Researcher: What is the target, and where does the binder sit?

Modeller: It is an AgmX/PglI C-terminal domain-containing protein from Archangium. The site is mostly helical, with a hydrophobic patch flanked by charged residues.

Researcher: The target sequence is VPPAAEPPSSIEEGEEPMPELPPGTWDPEEVRVALRAVQPLVRECLVDAALRHPGAQTVRLRFTLEARGERGGFQRPEVVESTLQDPFVLACLLDAFADTQFSAPPGKAPLTLTHPFHFRPRKDGGP

The starting minibinder, 68 residues long, is QNLSKEELEARLSRYAEQFGLSNDEFIRVYRFGKREARGMSNNAYFAFVKAALARLLVRRGDDPSKIQ

Modelled complex:
């Protein structure tokens, strides 16, 4: 069964290809699982941002994937580039990462990635 | 009386203006309060933010008694 269609949202999010990974670390699918795990909390932040900030926006975050036991998390998230200046939105994004856990194999070395989030307000659905 | 999210954010924004906080300083204080008050009320959140702000002001040599 394909992933369920997400409900309509007030924002459009850009697509970003999987970042290139160093050899012998996390598999691309494991990174994809982590990034999907953070999407619900990130989306909440971006919906709030779209209410206050018109136009297309990009926020680039750096973070370290770490596995502890059978769980993975995002450590030390930081904003490295942002078209937004709104500190509440930026704090929301940083906490979305800090609060997200995902299933990960034990024994993975930490992996630091930089990942952009592109979004804009969805045009009014109209009458 | 429990603060709404909007009232909380408005008060924190006024602190950033009042004390000239950089975005990084403001984000650190705001995030600290949010994380410490996990599962608690917005009033608790506000109290934790004020505590973090007081510590930041002391380190800067500012007067934390000005926090309302």
């Amino acid at each position: 069964v394909p992933p369920a269609a997400e409900p309509p949202s007030s924002i459009e999010e850009g697509e970003e290809p999987m970042p290139e990974l160093p050899p012998g670390t996390w598999d691309p699918e494991e990174v994809r699982v982590a990034l999907r795990a953070v999407q619900p909390l990130v989306r909440e932040c971006l919906v709030d941002a779209a209410l206050r900030h018109p136009g297309a926006q990009t926020v680039r975050l750096r973070f370290t994937l770490e596995a502890r036991g059978e769980r993975g998390g995002f450590q030390r998230p930081e904003v490295v580039e942002s078209t937004l200046q709104d500190p509440f939105v930026l704090a929301c994004l940083l906490d979305a990462f800090a609060d997200t856990q995902f299933s990960a194999p034990p024994g993975k070395a930490p992996l630091t990635l930089t990942h952009p989030f592109h979004f804009r307000p969805r045009k009014d659905g109209g009458p | 009386q429990n603060l709404s999210k909007e009232e909380l954010e408005a008060r924190l924004s006024r602190y950033a203006e009042q004390f000239g906080l950089s975005n990084d300083e403001f984000i650190r204080v705001y995030r600290f309060g949010k994380r410490e008050a996990r599962g608690m009320s917005n009033n608790a959140y506000f109290a934790f933010v004020k505590a973090a702000l007081a510590r930041l002001l002391v380190r800067r040599g500012d007067d934390p008694s000005k926090i309302q």

Modeller: Every structure and effect here is computed rather than measured, with outcomes resting on how a structure prediction rates the interface. Residues are the binder's unless marked as the target's. Initially, Glu9 and Leu12 in helix 1 rest against target Phe88. In helix 2, Phe26, Ile27 and Tyr30 cover the patch around target Pro87, Phe88 and Ala91, while Arg31, Lys34 and Arg35 pair with target Asp95.

Researcher: Does Glu36 to Lys strengthen binding?

Modeller: No, predicted binding stays about the same. Neither side chain at this helix 2 position steadily touches the target. The parent sequence, our best so far, is unchanged.

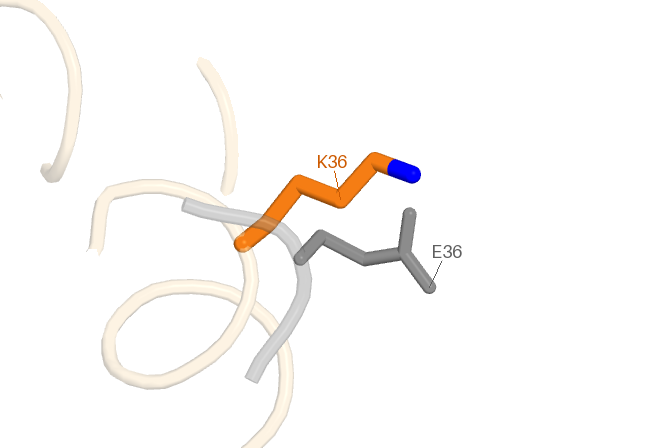
Glu36 to Lys, old side chain gray and new orange, with no target residue (otherwise blue) near enough to draw. Each close-up shows one of several predicted models, with close polar atoms joined by dashes; the text counts only contacts that most of the models share.

Researcher: I'm worried Arg35 to Leu might wreck binding. Should I be?

Modeller: Yes, binding is predicted to worsen sharply. Arg35 forms salt bridges with target Asp95 and Asp99, which uncharged leucine cannot do. The variant has no reliable placement, and Arg35 stays.

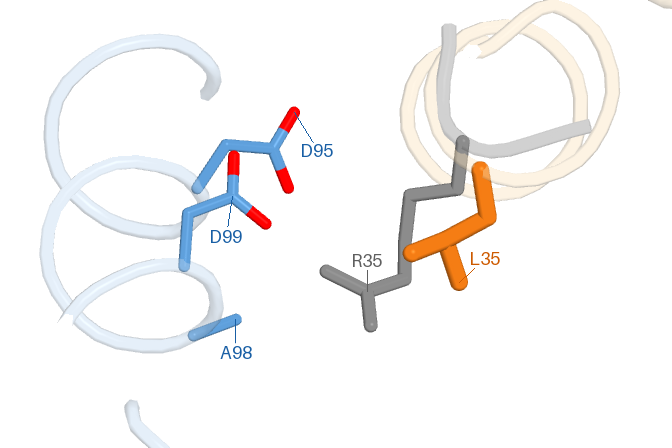
Arg35 to Leu, laid onto the parent's pose beside target Asp95, Ala98 and Asp99.

Researcher: Is Arg35 to Met something I'd regret ordering?

Modeller: Probably; predicted binding gets worse, and the placement is again uncertain. Methionine is long and flexible but neutral, suggesting that charge matters here. We keep arginine.

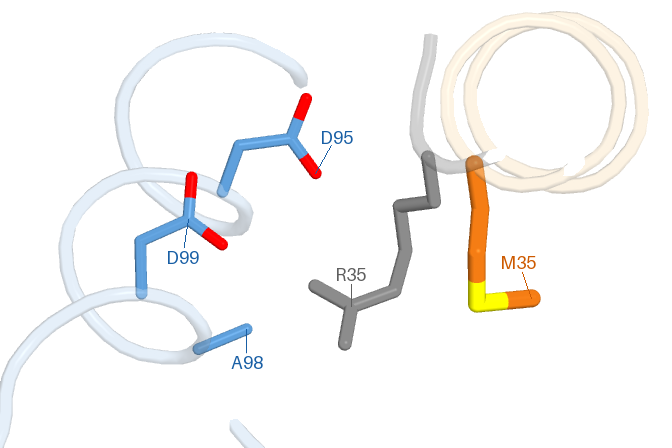
Arg35 to Met, near target Asp95, Ala98 and Asp99.

Researcher: With Leu12 to Asn, Phe26 to Asp and Arg31 to Lys, does the binder become less sticky?

Modeller: Yes, far less sticky in the prediction, with no dependable pose, so all three are dropped. Leu12 and Phe26 pack against target Phe88, a job ill suited to polar replacements. Lysine keeps Arg31's charge but may not reproduce its packing on target Ala91, Leu94 and Asp95. Their effects cannot be separated.

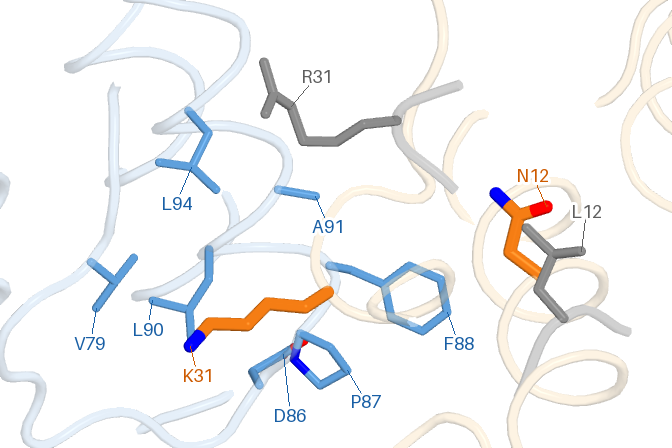
Arg31 to Lys and Leu12 to Asn, laid onto the parent's pose near target Pro87, Phe88, Ala91 and Leu94.

Researcher: Do Ser13 to Arg, Arg28 to Ala and Lys34 to Arg together raise, lower or preserve binding?

Modeller: They raise predicted binding and enter the parent sequence. Ser13 only grazes target Phe88, whereas the longer arginine packs against it, despite the like charge of target Arg52 nearby. Arg34 keeps the salt bridge to target Asp95 and adds packing there. Either could help; position 28 makes no steady contact before or after.

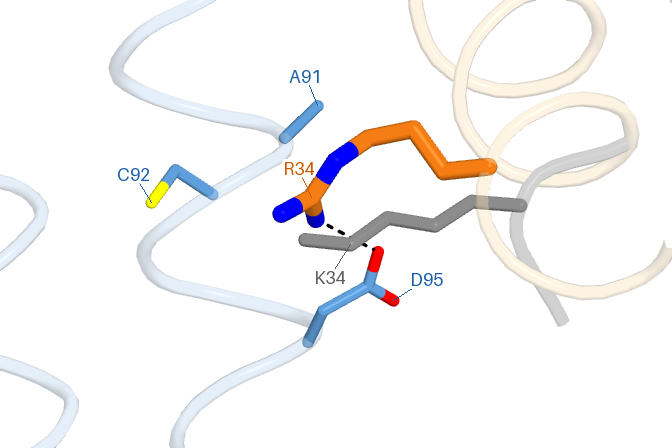
Lys34 to Arg, beside target Ala91, Cys92 and Asp95.

Researcher: Does Phe48 to Ala strengthen binding?

Modeller: Yes, it strengthens modelled binding and is carried forward. Neither residue at this helix 3 position has a lasting target contact, and Arg34 loses its packing on target Asp95, so the contacts don't explain the gain.

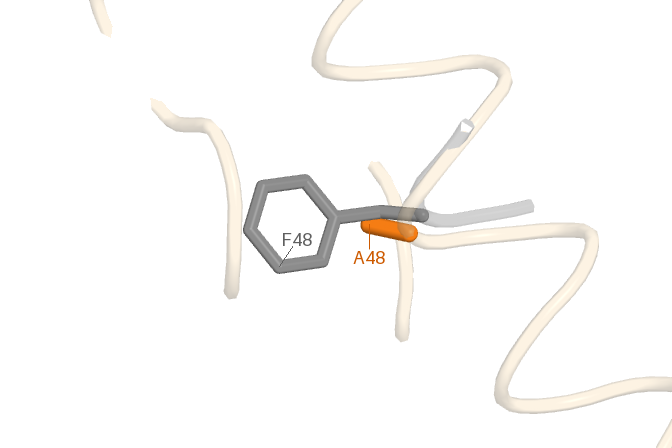
Phe48 to Ala, with no target residue close enough to draw.

Researcher: Should I worry about Glu9 to Arg, Ile27 to Val and Arg35 to Gln?

Modeller: Yes, binding is predicted to worsen greatly, and the variant, lacking a credible pose, is discarded. Glu9 pairs with target Arg52, which arginine would probably repel. Valine offers less bulk than Ile27 against target Pro87, Leu90 and Ala91, and glutamine cannot replace Arg35's salt bridges. Any of these could contribute.

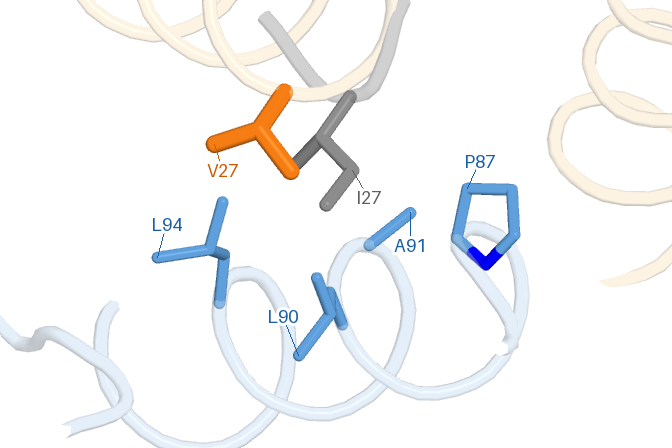
Ile27 to Val, near target Pro87, Leu90, Ala91 and Leu94.

Researcher: Would I regret ordering Ile27 to Tyr with Arg34 to Lys?

Modeller: Probably; computed binding gets worse, so neither is kept. Tyr27 packs against target Ala91, Leu94 and Asp95, abandoning isoleucine's contacts with target Pro87 and Leu90. Arg31 loses its packing on target Ala91 and Leu94, and Asn23 its hydrogen bond to the backbone of target Gln85. Lys34 reaches both target Asp95 and Asp99, and other contacts appear, but the bulky ring may displace more useful packing.

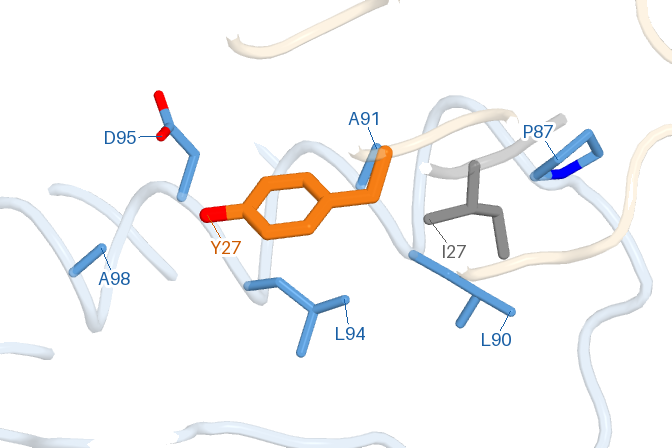
Ile27 to Tyr, near target Pro87, Leu90, Ala91, Leu94 and Asp95.

Researcher: With Tyr30 to Ile and Ala44 to Asp, does the binder become less sticky?

Modeller: No, it is predicted to become stickier, and both join the parent sequence. Ile30 retains tyrosine's contacts with target Phe88 and Ala91 and adds target Pro87, although Asn23's hydrogen bond disappears. A compact, branched side chain may fit this patch better. Position 44 in helix 3 makes no steady contact either way, but could contribute indirectly.

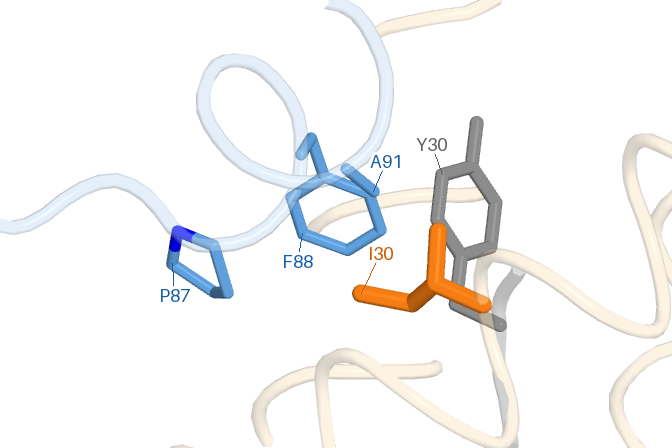
Tyr30 to Ile, beside target Pro87, Phe88 and Ala91.

Researcher: Do Ile30 to Pro, Arg31 to Lys and Tyr45 to Leu raise, lower or preserve binding?

Modeller: They lower predicted binding steeply, leaving no trustworthy pose, and are rejected. Proline probably distorts helix 2 where Ile30 meets the patch. However, Arg31's packing and Tyr45's glancing contact with target Phe88 are also at stake.

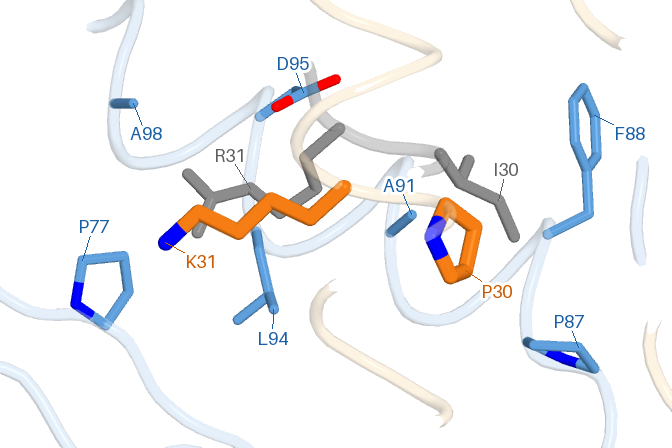
Arg31 to Lys and Ile30 to Pro, near target Pro87, Phe88, Ala91, Leu94 and Asp95.

Researcher: Does Ile30 to Tyr with Lys66 to Arg strengthen binding?

Modeller: No, modelled binding gets weaker, so the parent sequence stands. Tyrosine gives up target Pro87, and Arg34 loses a contact it now has with target Cys92. Loop position 66 has no steady contact with either side chain, making Tyr30 the likelier cause.

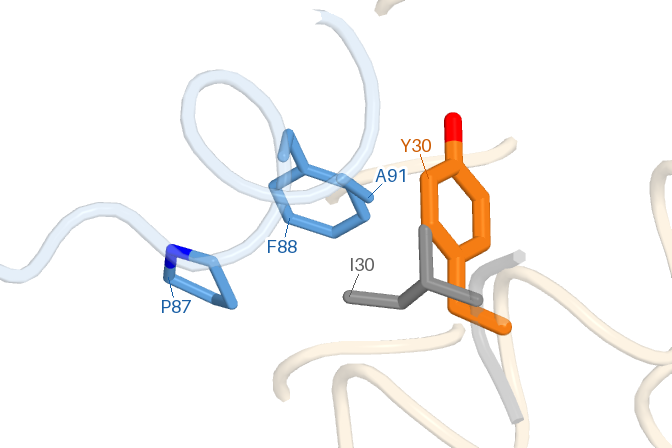
Ile30 to Tyr, beside target Pro87, Phe88 and Ala91.

Researcher: I'm worried Asn2 to Ser might wreck binding. Should I be?

Modeller: No, it seems to leave predicted binding alone. Neither residue at this loop position holds on to the target, and Asn2 stays.

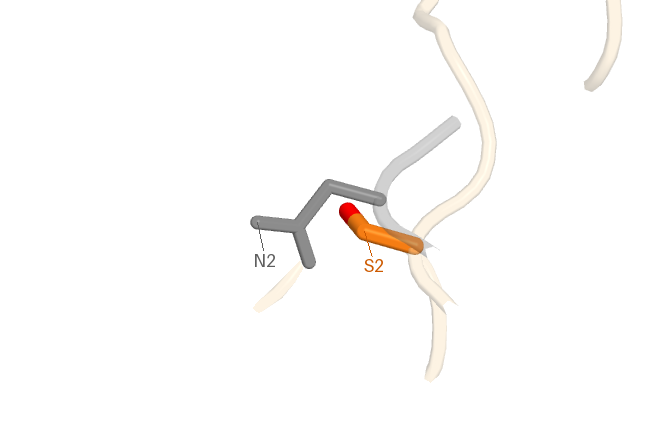
Asn2 to Ser, with no target residue close enough to draw.

Researcher: Would I regret combining Asn2 to Ser, Ile30 to Tyr and Ala51 to Glu?

Modeller: Probably; binding is expected to get worse, and none is adopted. The contacts with target Pro87 from position 30 and target Cys92 from Arg34 vanish again, though Asn23 regains its hydrogen bond. Positions 2 and 51 make no steady contact, so suspicion again falls on Tyr30.

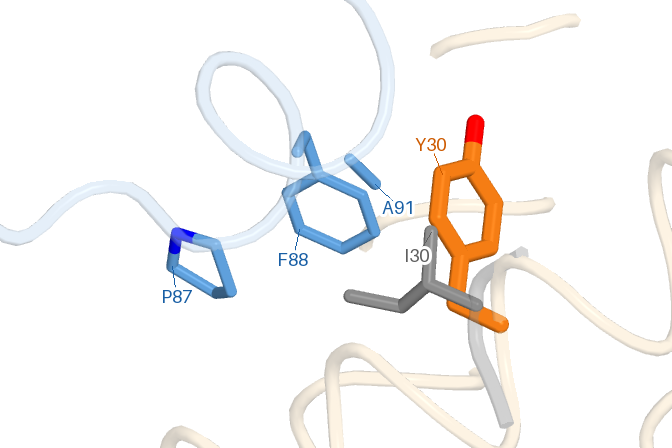
Ile30 to Tyr in this variant, with target Pro87, Phe88 and Ala91.

Researcher: With Glu6 to Arg, does the binder become less sticky?

Modeller: No, about equally sticky in the prediction. This helix 1 position engages no target residue steadily with either charge. Glu6 remains.

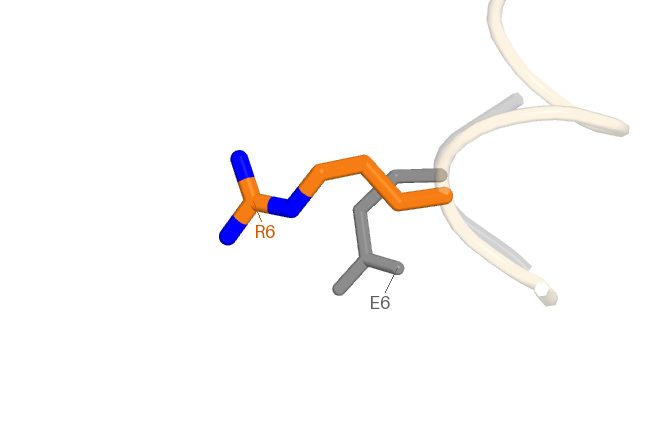
Glu6 to Arg, with no target residue close enough to draw.

Researcher: Do Asn23 to Glu, Phe26 to Tyr and Arg34 to Val raise, lower or preserve binding?

Modeller: They lower predicted binding greatly and are dropped, with the binder no longer reliably placed. Valine cannot form Arg34's salt bridge to target Asp95. Tyrosine adds a hydroxyl where Phe26 meets target Pro87 and Phe88, and glutamate puts charge where Asn23 brushes target Pro87 and Leu90. Each is a plausible cost.

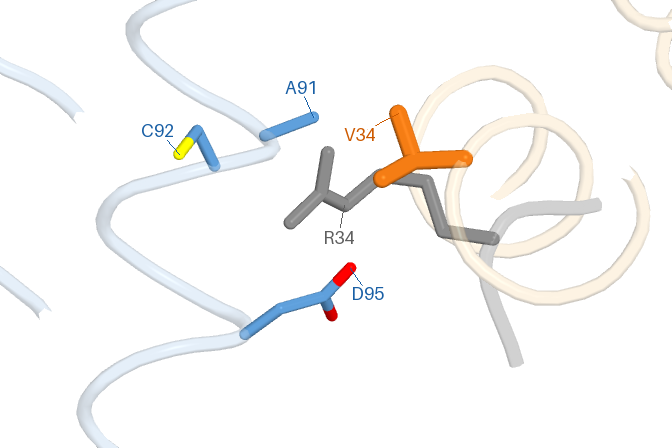
Arg34 to Val, near target Ala91, Cys92 and Asp95.

Researcher: Do Arg13 to Ser, Arg34 to Lys and Asn43 to Asp strengthen binding?

Modeller: No, computed binding gets weaker, and the parent sequence stays. Serine forfeits Arg13's packing on target Phe88 and its salt bridge with target Asp86. Lys34 still pairs with target Asp95 but stops packing against it and target Cys92. Position 43 has no steady contact, suggesting that one or both arginines matter.

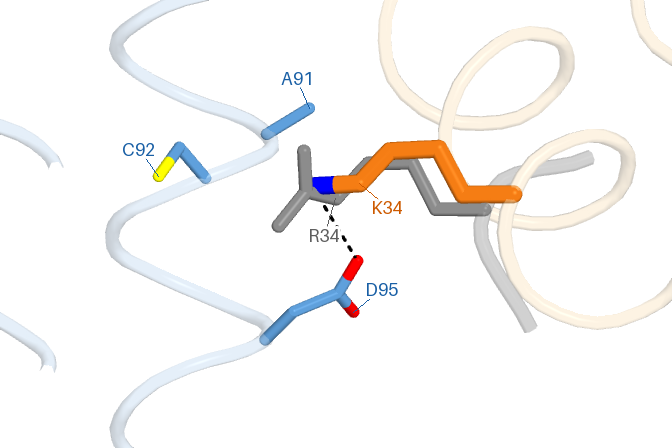
Arg34 to Lys, near target Ala91, Cys92 and Asp95.

Researcher: Which design is best overall?

Modeller: The one carrying Ser13 to Arg, Arg28 to Ala, Tyr30 to Ile, Lys34 to Arg, Ala44 to Asp and Phe48 to Ala. It has a confidently modelled interface and is predicted to bind far better than the start. Its sequence is QNLSKEELEARLRRYAEQFGLSNDEFIAVIRFGRREARGMSNNDYFAAVKAALARLLVRRGDDPSKIQ

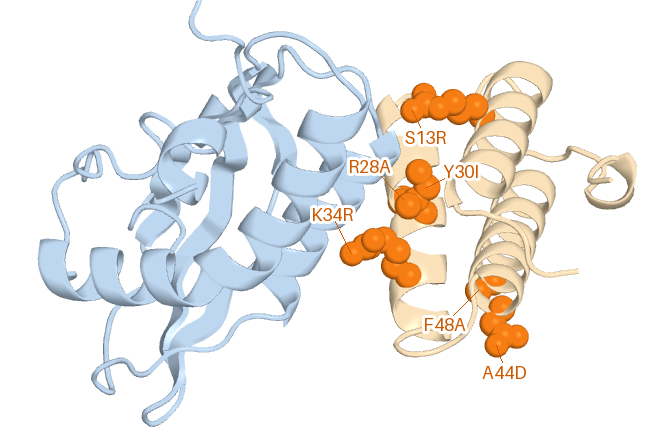
The final complex, with the target pale blue, the binder pale orange and side chains changed from the start as orange spheres.

Researcher: What does this target want from a binder?

Modeller: The predictions favor hydrophobic Leu12, Phe26, Ile27 and Ile30 over the patch formed by target Pro87, Phe88, Leu90 and Ala91. Around it they favor complementary charges: Lys5 for target Asp48, Glu9 for target Arg52, Arg13 for target Asp86, and Arg31 and Arg34 for target Asp95, with these arginines also supplying packing. In the final model Arg38 pairs with target Asp99 in place of Arg35, though neutral swaps at 35 fare poorly in earlier parents.

They argue against tyrosine at 27 or 30, proline in helix 2, added polarity at 12 or 26, and removing positive charge near target Asp95. Most of those warnings come from combined swaps, so they remain inferences.